The binder covered a surface of a Shewanella GNAT family N-acetyltransferase where helices, strands and loops meet, mixing hydrophobic side chains with polar and charged ones. It was a 63-residue minibinder, made of two helices joined by a loop.

Target sequence: MFIRKAIPSDINEMSALMMCSAKQHITPILDEKAEVLLLNSMSTDKLAQYFDEDHDYYVAIIDDQIVGLIGMKAVSHLLHLFVSDAFQGRGLARRLWKTAKMAALNGAELMAFTVNSAINAQKVYKKLGFVPIDGIRTCNGFSDIPMTLTLSNVDEKAE

Starting binder sequence: MELTEEQRERRREIMEEYEETSEQLREAYLMGAGGLPFSYDDVQDMLSELEDEFRAELEELEE

Here is the predicted structure of the unmutated complex.
Amino acid sequence: MFIRKAIPSDINEMSALMMCSAKQHITPILDEKAEVLLLNSMSTDKLAQYFDEDHDYYVAIIDDQIVGLIGMKAVSHLLHLFVSDAFQGRGLARRLWKTAKMAALNGAELMAFTVNSAINAQKVYKKLGFVPIDGIRTCNGFSDIPMTLTLSNVDEKAE
Amino acid sequence: MELTEEQRERRREIMEEYEETSEQLREAYLMGAGGLPFSYDDVQDMLSELEDEFRAELEELEE
Repeated sequence: MFIRKAIPSDINEMSALMMCSAKQHITPILDEKAEVLLLNSMSTDKLAQYFDEDHDYYVAIIDDQIVGLIGMKAVSHLLHLFVSDAFQGRGLARRLWKTAKMAALNGAELMAFTVNSAINAQKVYKKLGFVPIDGIRTCNGFSDIPMTLTLSNVDEKAE
Repeated sequence: MELTEEQRERRREIMEEYEETSEQLREAYLMGAGGLPFSYDDVQDMLSELEDEFRAELEELEE
């Protein structure tokens, strides 16, 4: 297993991996309009747009297949972190995060990273060092937990 | 500008469809743990796109 920066030729495999998971676990309960919107969010066109907008993606590779990915928006915002079901529980999420974090710190002076966590995903991001900013945010029945990882000058050497 | 009864019924249908689809997108996000292939930001974009379509349908109804 190794992790590398994603390149445009990875887009089809990245999209297929994300869509396969969504189709297996989520879209069966959606009406047609909701399904189209959801699948479009992980389409090849959408990922190509993110590559053009200078989002930074990294992919985890096992046996020449992409099994996980992390996407960073605006250098410091964790947008996507996904590991396929068959490869969960192997520390891949932590390794993907460490790779993306180190690349961001090498390229820019940052004070913090951010992520918007699903309510039931908070434990994953806490293990990566994120803490809630203000607890649960609810708007019109839609809730998440905005989280931050604040940096200090000595954190890099203590790792 | 006063709506006909047919236009009022169509408006109710449009609103019901919007509310149902919005609820499904929020429910899809709640089903996920940290293993979802889409983010909170993705859902916000989906809800915004859906709202834009909903408003456009309502405006077109009054023509």

All structures and binding outcomes here were predicted from modeled interfaces, and none was measured. Each step mutated the incumbent, the best design up to that point, and was compared with it.

In step 1, the G32F/L50F variant looked like a far worse binder than the starting design in the prediction. Binder G32, in the loop, had made a backbone hydrogen bond to target N120, while L50, in the second helix, had rested against target K33 and L37. The variant could not be placed reliably. Either ring may have been too bulky, and the starting design stayed.

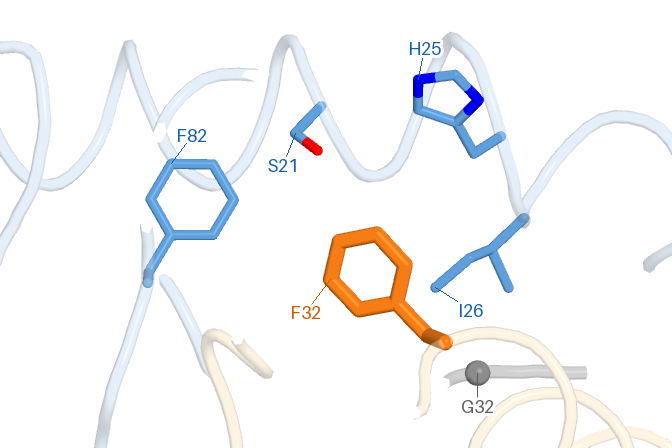
G32F near target S21, H25, I26 and F82, with the old side chain gray, the new one orange and target residues blue. Throughout, dashed lines are the polar contacts of just the one model drawn; the text goes by what most predictions agree on, which may be fewer bonds.

Step 2, G34F/D42N, amounted to a large downgrade in predicted binding. Loop residue G34 had only grazed target L81, A121 and V124, whereas D42, in the second helix, had hydrogen-bonded to target Y50 and H80. No dependable complex emerged. Crowding in the loop and the loss of the carboxylate were both plausible causes.

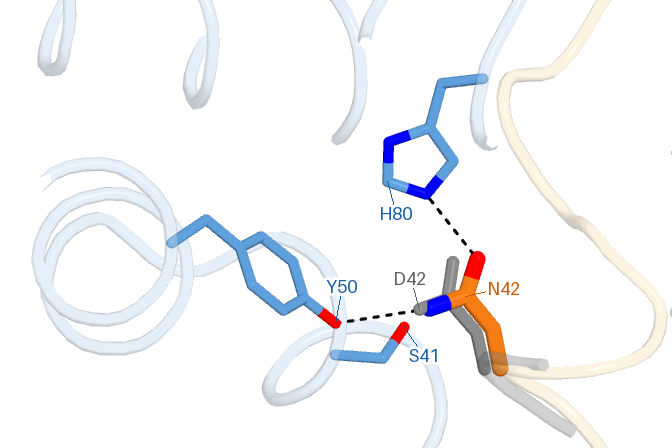
D42N with target S41, Y50 and H80.

In step 3, Q24E/D41Y/M46I/E49L rendered the modeled binder much less sticky toward the target. Binder Q24 had hydrogen-bonded to the backbone of target D31, and D41 to target N116, while M46 and E49 had leaned on target L37. An acid beside target D31 might be repelled, but with the binding mode uncertain, no single mutation could be blamed.

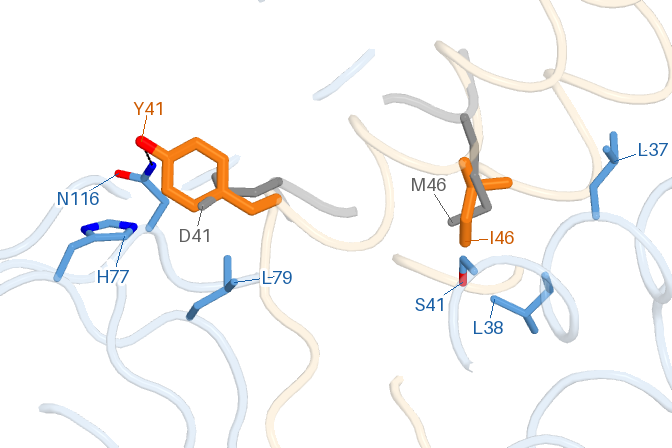
D41Y and M46I among target L37, L38, S41, H77, L79 and N116.

The computed outcome of step 4, R26M/D42Q, was a heavy loss of target engagement. Binder R26, in the first helix, had lain against target G141 and F142. As in step 2, an amide replaced the D42 carboxylate and the model found no convincing placement. This suggested that the acid mattered, although it was not changed alone.

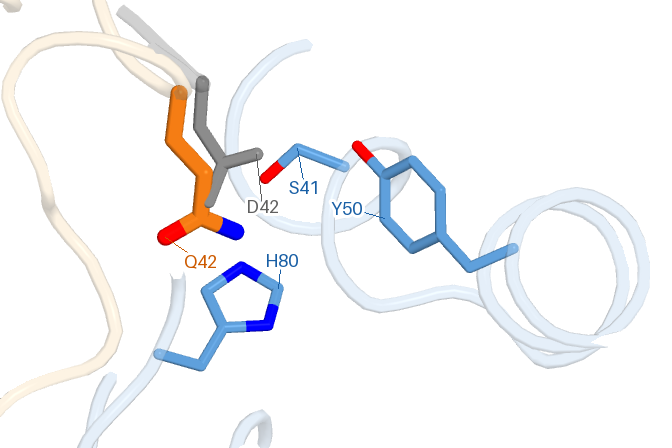
D42Q beside target S41, Y50 and H80.

With L36V, in step 5, the binder was expected to bind less avidly than the incumbent. This loop leucine had brushed target I26, L81 and F82, and the shorter valine brushed only L81 and F82. Binder D41 gained a salt bridge to target K73, which evidently did not compensate. Even light hydrophobic contact may have been useful here.

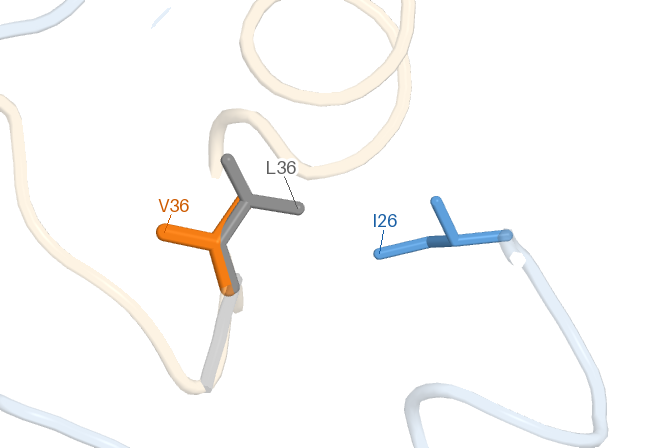
L36V next to target I26.

Step 6, A28W/Y29S/G32L/A33L, greatly weakened the predicted association relative to the incumbent. Binder Y29 had stacked against target A118 and F142, G32 had bonded to target N120, and the two alanines had made only glancing contacts. Removing a ring while enlarging three small residues probably spoiled the fit around the end of the first helix, but no trustworthy structure was available to show it.

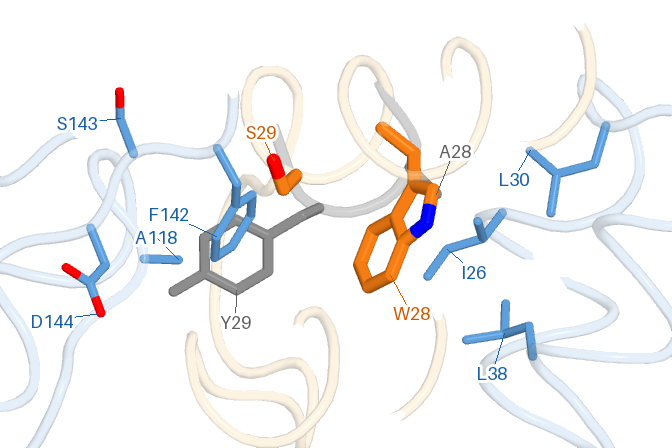
Y29S and A28W among target I26, L30, L38, A118, F142 and D144.

In step 7, the R26I/L30E variant looked like a better binder in the model and became the incumbent. In the binder's first helix, I26 kept the arginine's contact with target F142 but not with G141. E30 merely skimmed target N120, to which L30 had made a backbone hydrogen bond. These contacts did not explain the gain, though a compact hydrophobic side chain may suit the neighboring F142 ring.

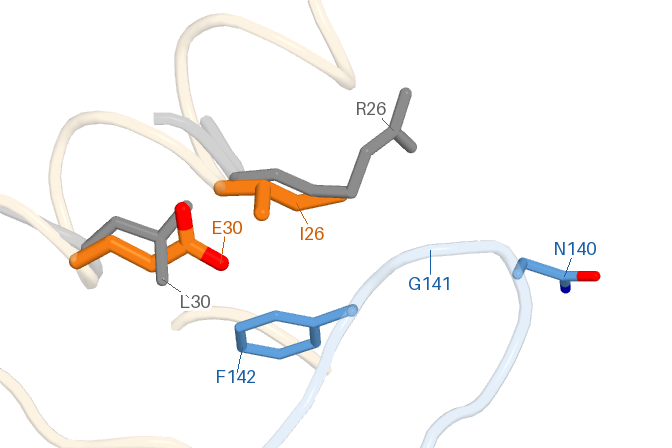
R26I and L30E with target N140, G141 and F142.

Step 8, Y40K, counted as a downgrade to predicted binding. At the start of the binder's second helix, Y40 had nestled among target N116, R137, F142 and D144. Lysine formed a salt bridge with D144 but brought its positive charge close to R137, and binder D41 lost its hydrogen bond to target N116. A neutral ring seemed better suited to this site of mixed charge.

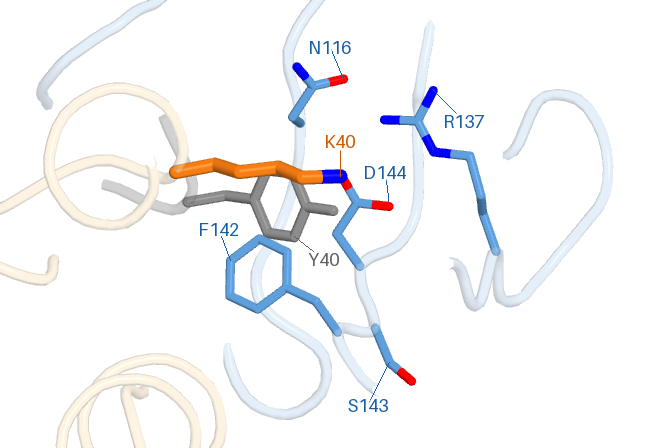
Y40K among target N116, R137, F142, S143 and D144.

In step 9, D41Q/M46I left the binder less sticky in the prediction. Binder Q41 lost the hydrogen bond to target N116 and hardly reached target L79. I46 kept the methionine's contacts with target L37 and L38 and added S41. Position 41 was therefore the likelier culprit, although the pair was not separated.

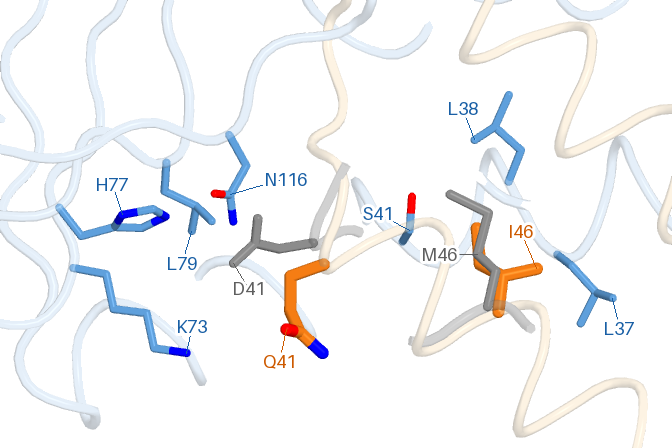
M46I and D41Q with target L37, L38, S41, H77, L79 and N116.

For step 10, D41E, the computed outcome was improved engagement of the target, and the mutation was carried forward. Glutamate preserved the hydrogen bond to target N116 and the contact with L79, and added a hydrogen bond to target H77. The extra methylene apparently let the carboxylate span both polar partners. The similarly long glutamine had made neither bond, hinting that charge mattered as well as reach.

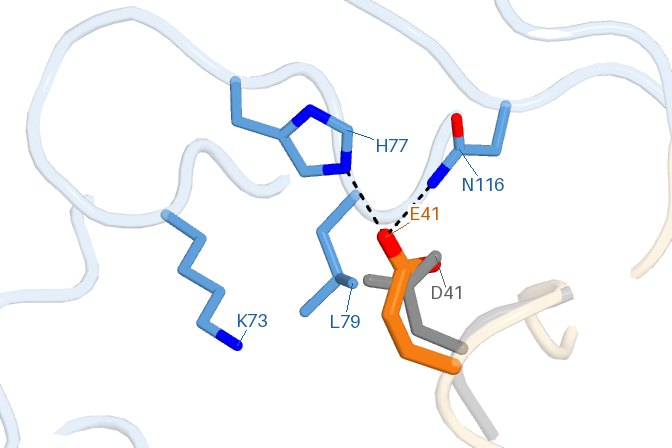
D41E near target K73, H77, L79 and N116.

The binder with E2N/A28I/Y29F/E62A, in step 11, was predicted to bind more avidly and took over as the incumbent. Binder I28 settled against target I26, L30 and L38, a hydrophobic patch that alanine had scarcely reached. F29 gave up the tyrosine's hydrogen bonds to the backbone of target N116 and A118, but kept touching A118 and F142 and added S117 and D144.

Binder E30 also traded a backbone bond with target N120 for hydrogen bonds with target S143. Positions 2 and 62 had no lasting contact with the target, so better packing at 28 and 29 was the likeliest source of the gain.

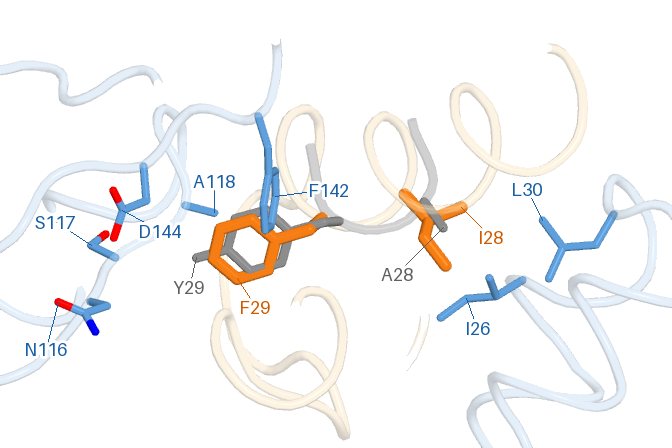
Y29F and A28I with target I26, L30, S117, A118, F142 and D144.

Step 12, E30L/E41D, sharply weakened the modeled association. Both mutations restored starting residues. Binder L30 could not reproduce the glutamate's bonds to target S143 and only grazed I119 and N120, while D41 no longer reached target H77. The result agreed with step 10, but left the share of position 30 unresolved.

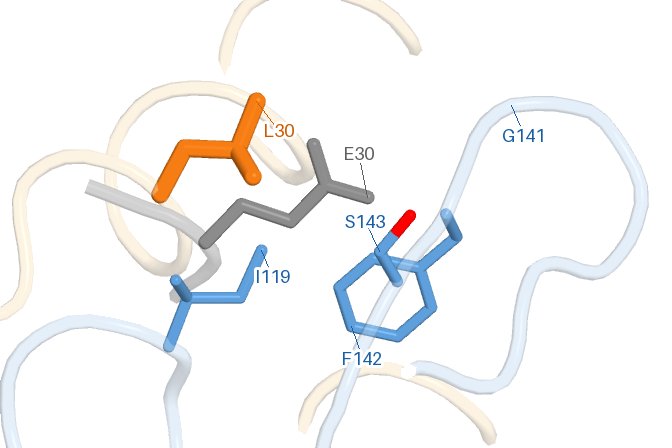
E30L near target I119, G141, F142 and S143.

In step 13, the A33G/L47E variant looked like a worse binder than the incumbent by prediction. Both positions kept their partners: binder 33 stayed lightly against target N120, A121 and V124, and 47 against F142. Elsewhere, binder F29 lost target S117 and E30 lost its bonds to target S143. A looser loop, or a charge beside the F142 ring, could have caused the decline.

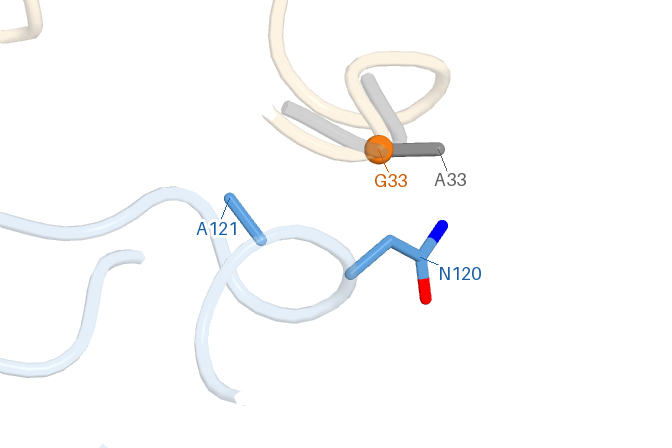
A33G beside target N120 and A121.

Step 14, Q24L/F38L/E41G/L50I, was a severe downgrade to expected binding. It removed the side chains with which binder Q24 bonded to target D31 and E41 to target H77 and N116. It also shrank loop residue F38, which had sat against target I26, L38 and M42, and reshaped L50 beside target L37. The model could not settle on a complex, and the losses could not be apportioned.

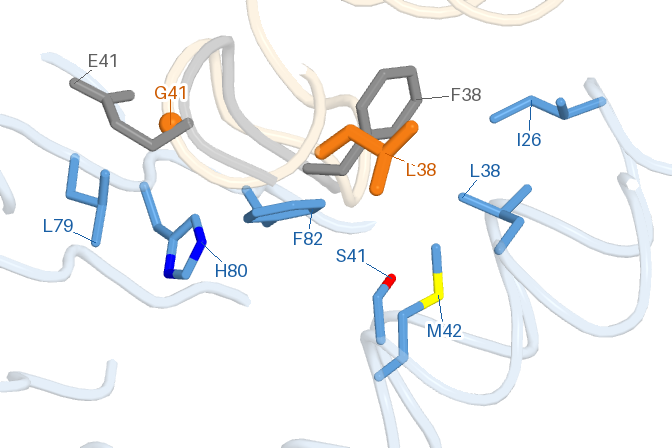
F38L and E41G among target I26, L38, M42, L79, H80 and F82.

In step 15, I28V/D42H made the binder far less sticky in the model. Binder V28 held on to target I26 but lost L30 and L38. H42 pressed against target S41, Y50 and H80 and still hydrogen-bonded to Y50, but no longer to H80. Each mutation thus gave up part of an interaction, and either could have driven the drop.

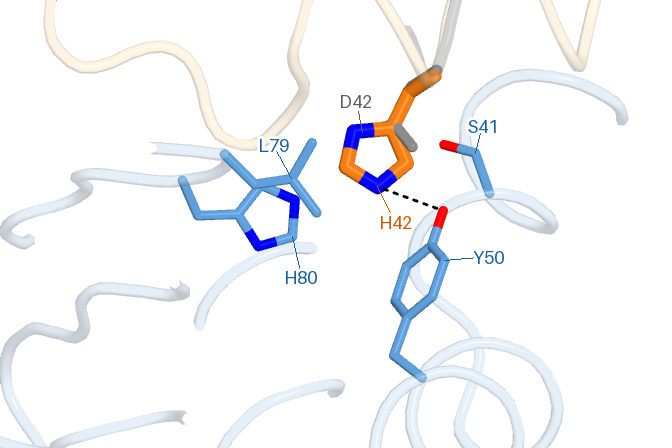
D42H with target S41, Y50, L79 and H80.

The predicted outcome of step 16, F29Y, was a loss of engagement. Tyrosine regained its hydrogen bonds to the backbone of target N116 and A118 but lost contact with S117 and D144, and binder E30 drew partly away from target S143. This reversal isolated one mutation from step 11 and supported phenylalanine. Accommodating the hydroxyl seemingly cost more in fit than its bonds returned.

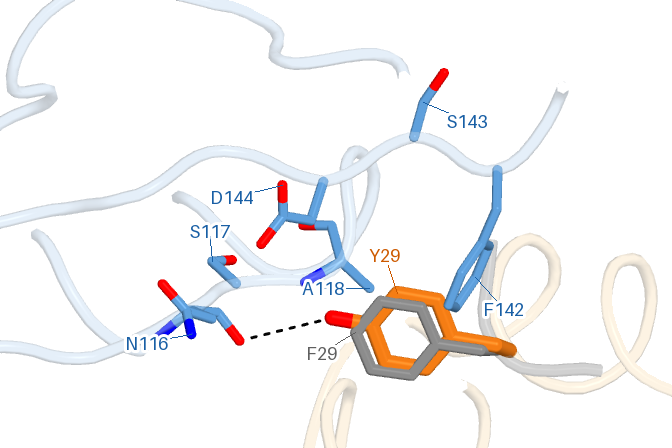
F29Y among target N116, S117, A118, F142, S143 and D144.

With P37L/E41K/L47V/E53D, in step 17, the binder was expected to bind much less avidly. Loop residue P37 had tucked against target M18, M42 and F82. The other mutations reversed the charge facing target H77, trimmed a side chain touching target F142, and shortened the acid paired with target K33. Any of these might have contributed, and the variant's position on the target was unresolved.

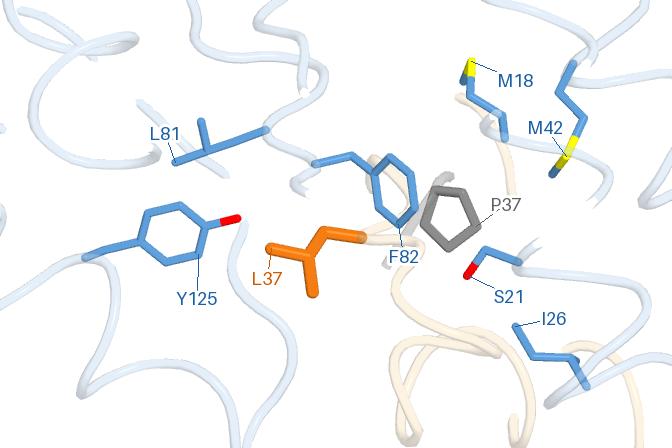
P37L, laid onto the earlier design's pose, near target M18, I26, M42 and F82.

Step 18, E57K, left the predicted association about the same, and the incumbent was kept. Binder E57, late in the second helix, had only marginal contact with target K33, and lysine made no stable contact at all. Binder E30 lost a hydrogen bond to target S143 at no evident cost. Position 57 appeared peripheral enough to tolerate a charge reversal.

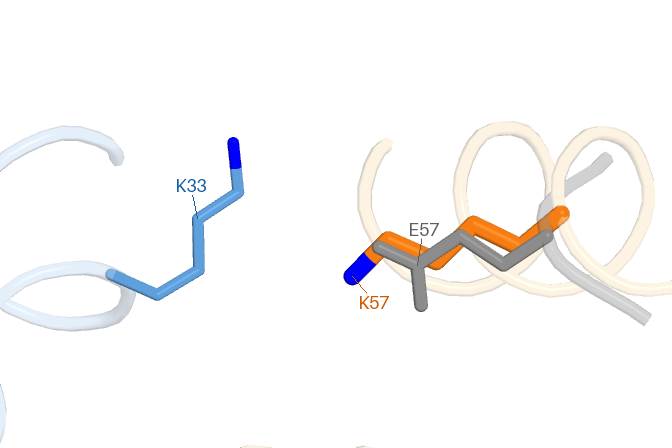
E57K near target K33.

In step 19, the V43A variant looked like a far worse binder in the prediction. Alanine, in the binder's second helix, still touched target F142, but binder F29 lost target S117 and E30 lost its bonds to target S143. The valine's methyl groups may have braced the packing around F142, although the contact changes alone hardly explained so large a drop.

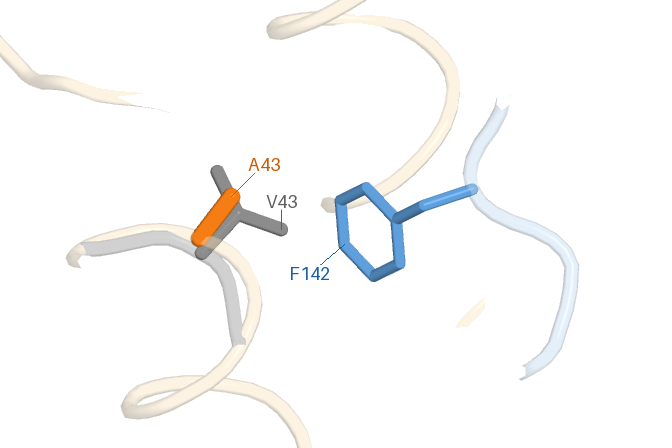
V43A beside target F142.

The best design overall was the incumbent from step 11, carrying E2N/R26I/A28I/Y29F/L30E/D41E/E62A. It was predicted to bind far better than the starting design, with a confidently modeled interface.

Final binder sequence: MNLTEEQRERRREIMEEYEETSEQLIEIFEMGAGGLPFSYEDVQDMLSELEDEFRAELEELAE

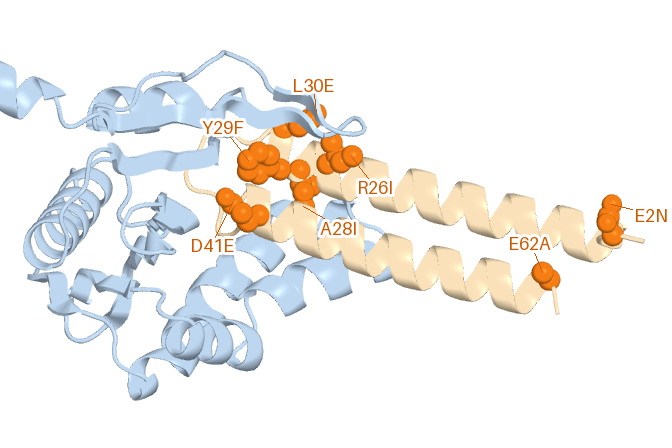
The whole final complex, with the target pale blue, the binder pale orange and side chains that differ from the start as orange spheres.

The predictions favored a binder that surrounded target F142 with hydrophobic and aromatic side chains: I26, F29, Y40, V43 and L47. Single mutations supported phenylalanine over tyrosine at 29, tyrosine over lysine at 40, and valine over alanine at 43. On the target's helices, binder I28, P37, F38, M46 and L50 covered a second hydrophobic area, including target I26, L37, L38 and M42, although these positions were only tested in combination.

Among the binder's polar residues, the clearest predicted preference was for glutamate at 41, long enough to reach target H77 and N116. More tentatively, the models favored keeping D42 against target Y50 and H80, E30 near target S143, Q24 at target D31, and E53 opposite target K33. They argued against bulky replacements for the small loop residues at 32 to 34, shortening L36, placing a positive charge beside target R137, and giving up close packing for an extra hydrogen bond.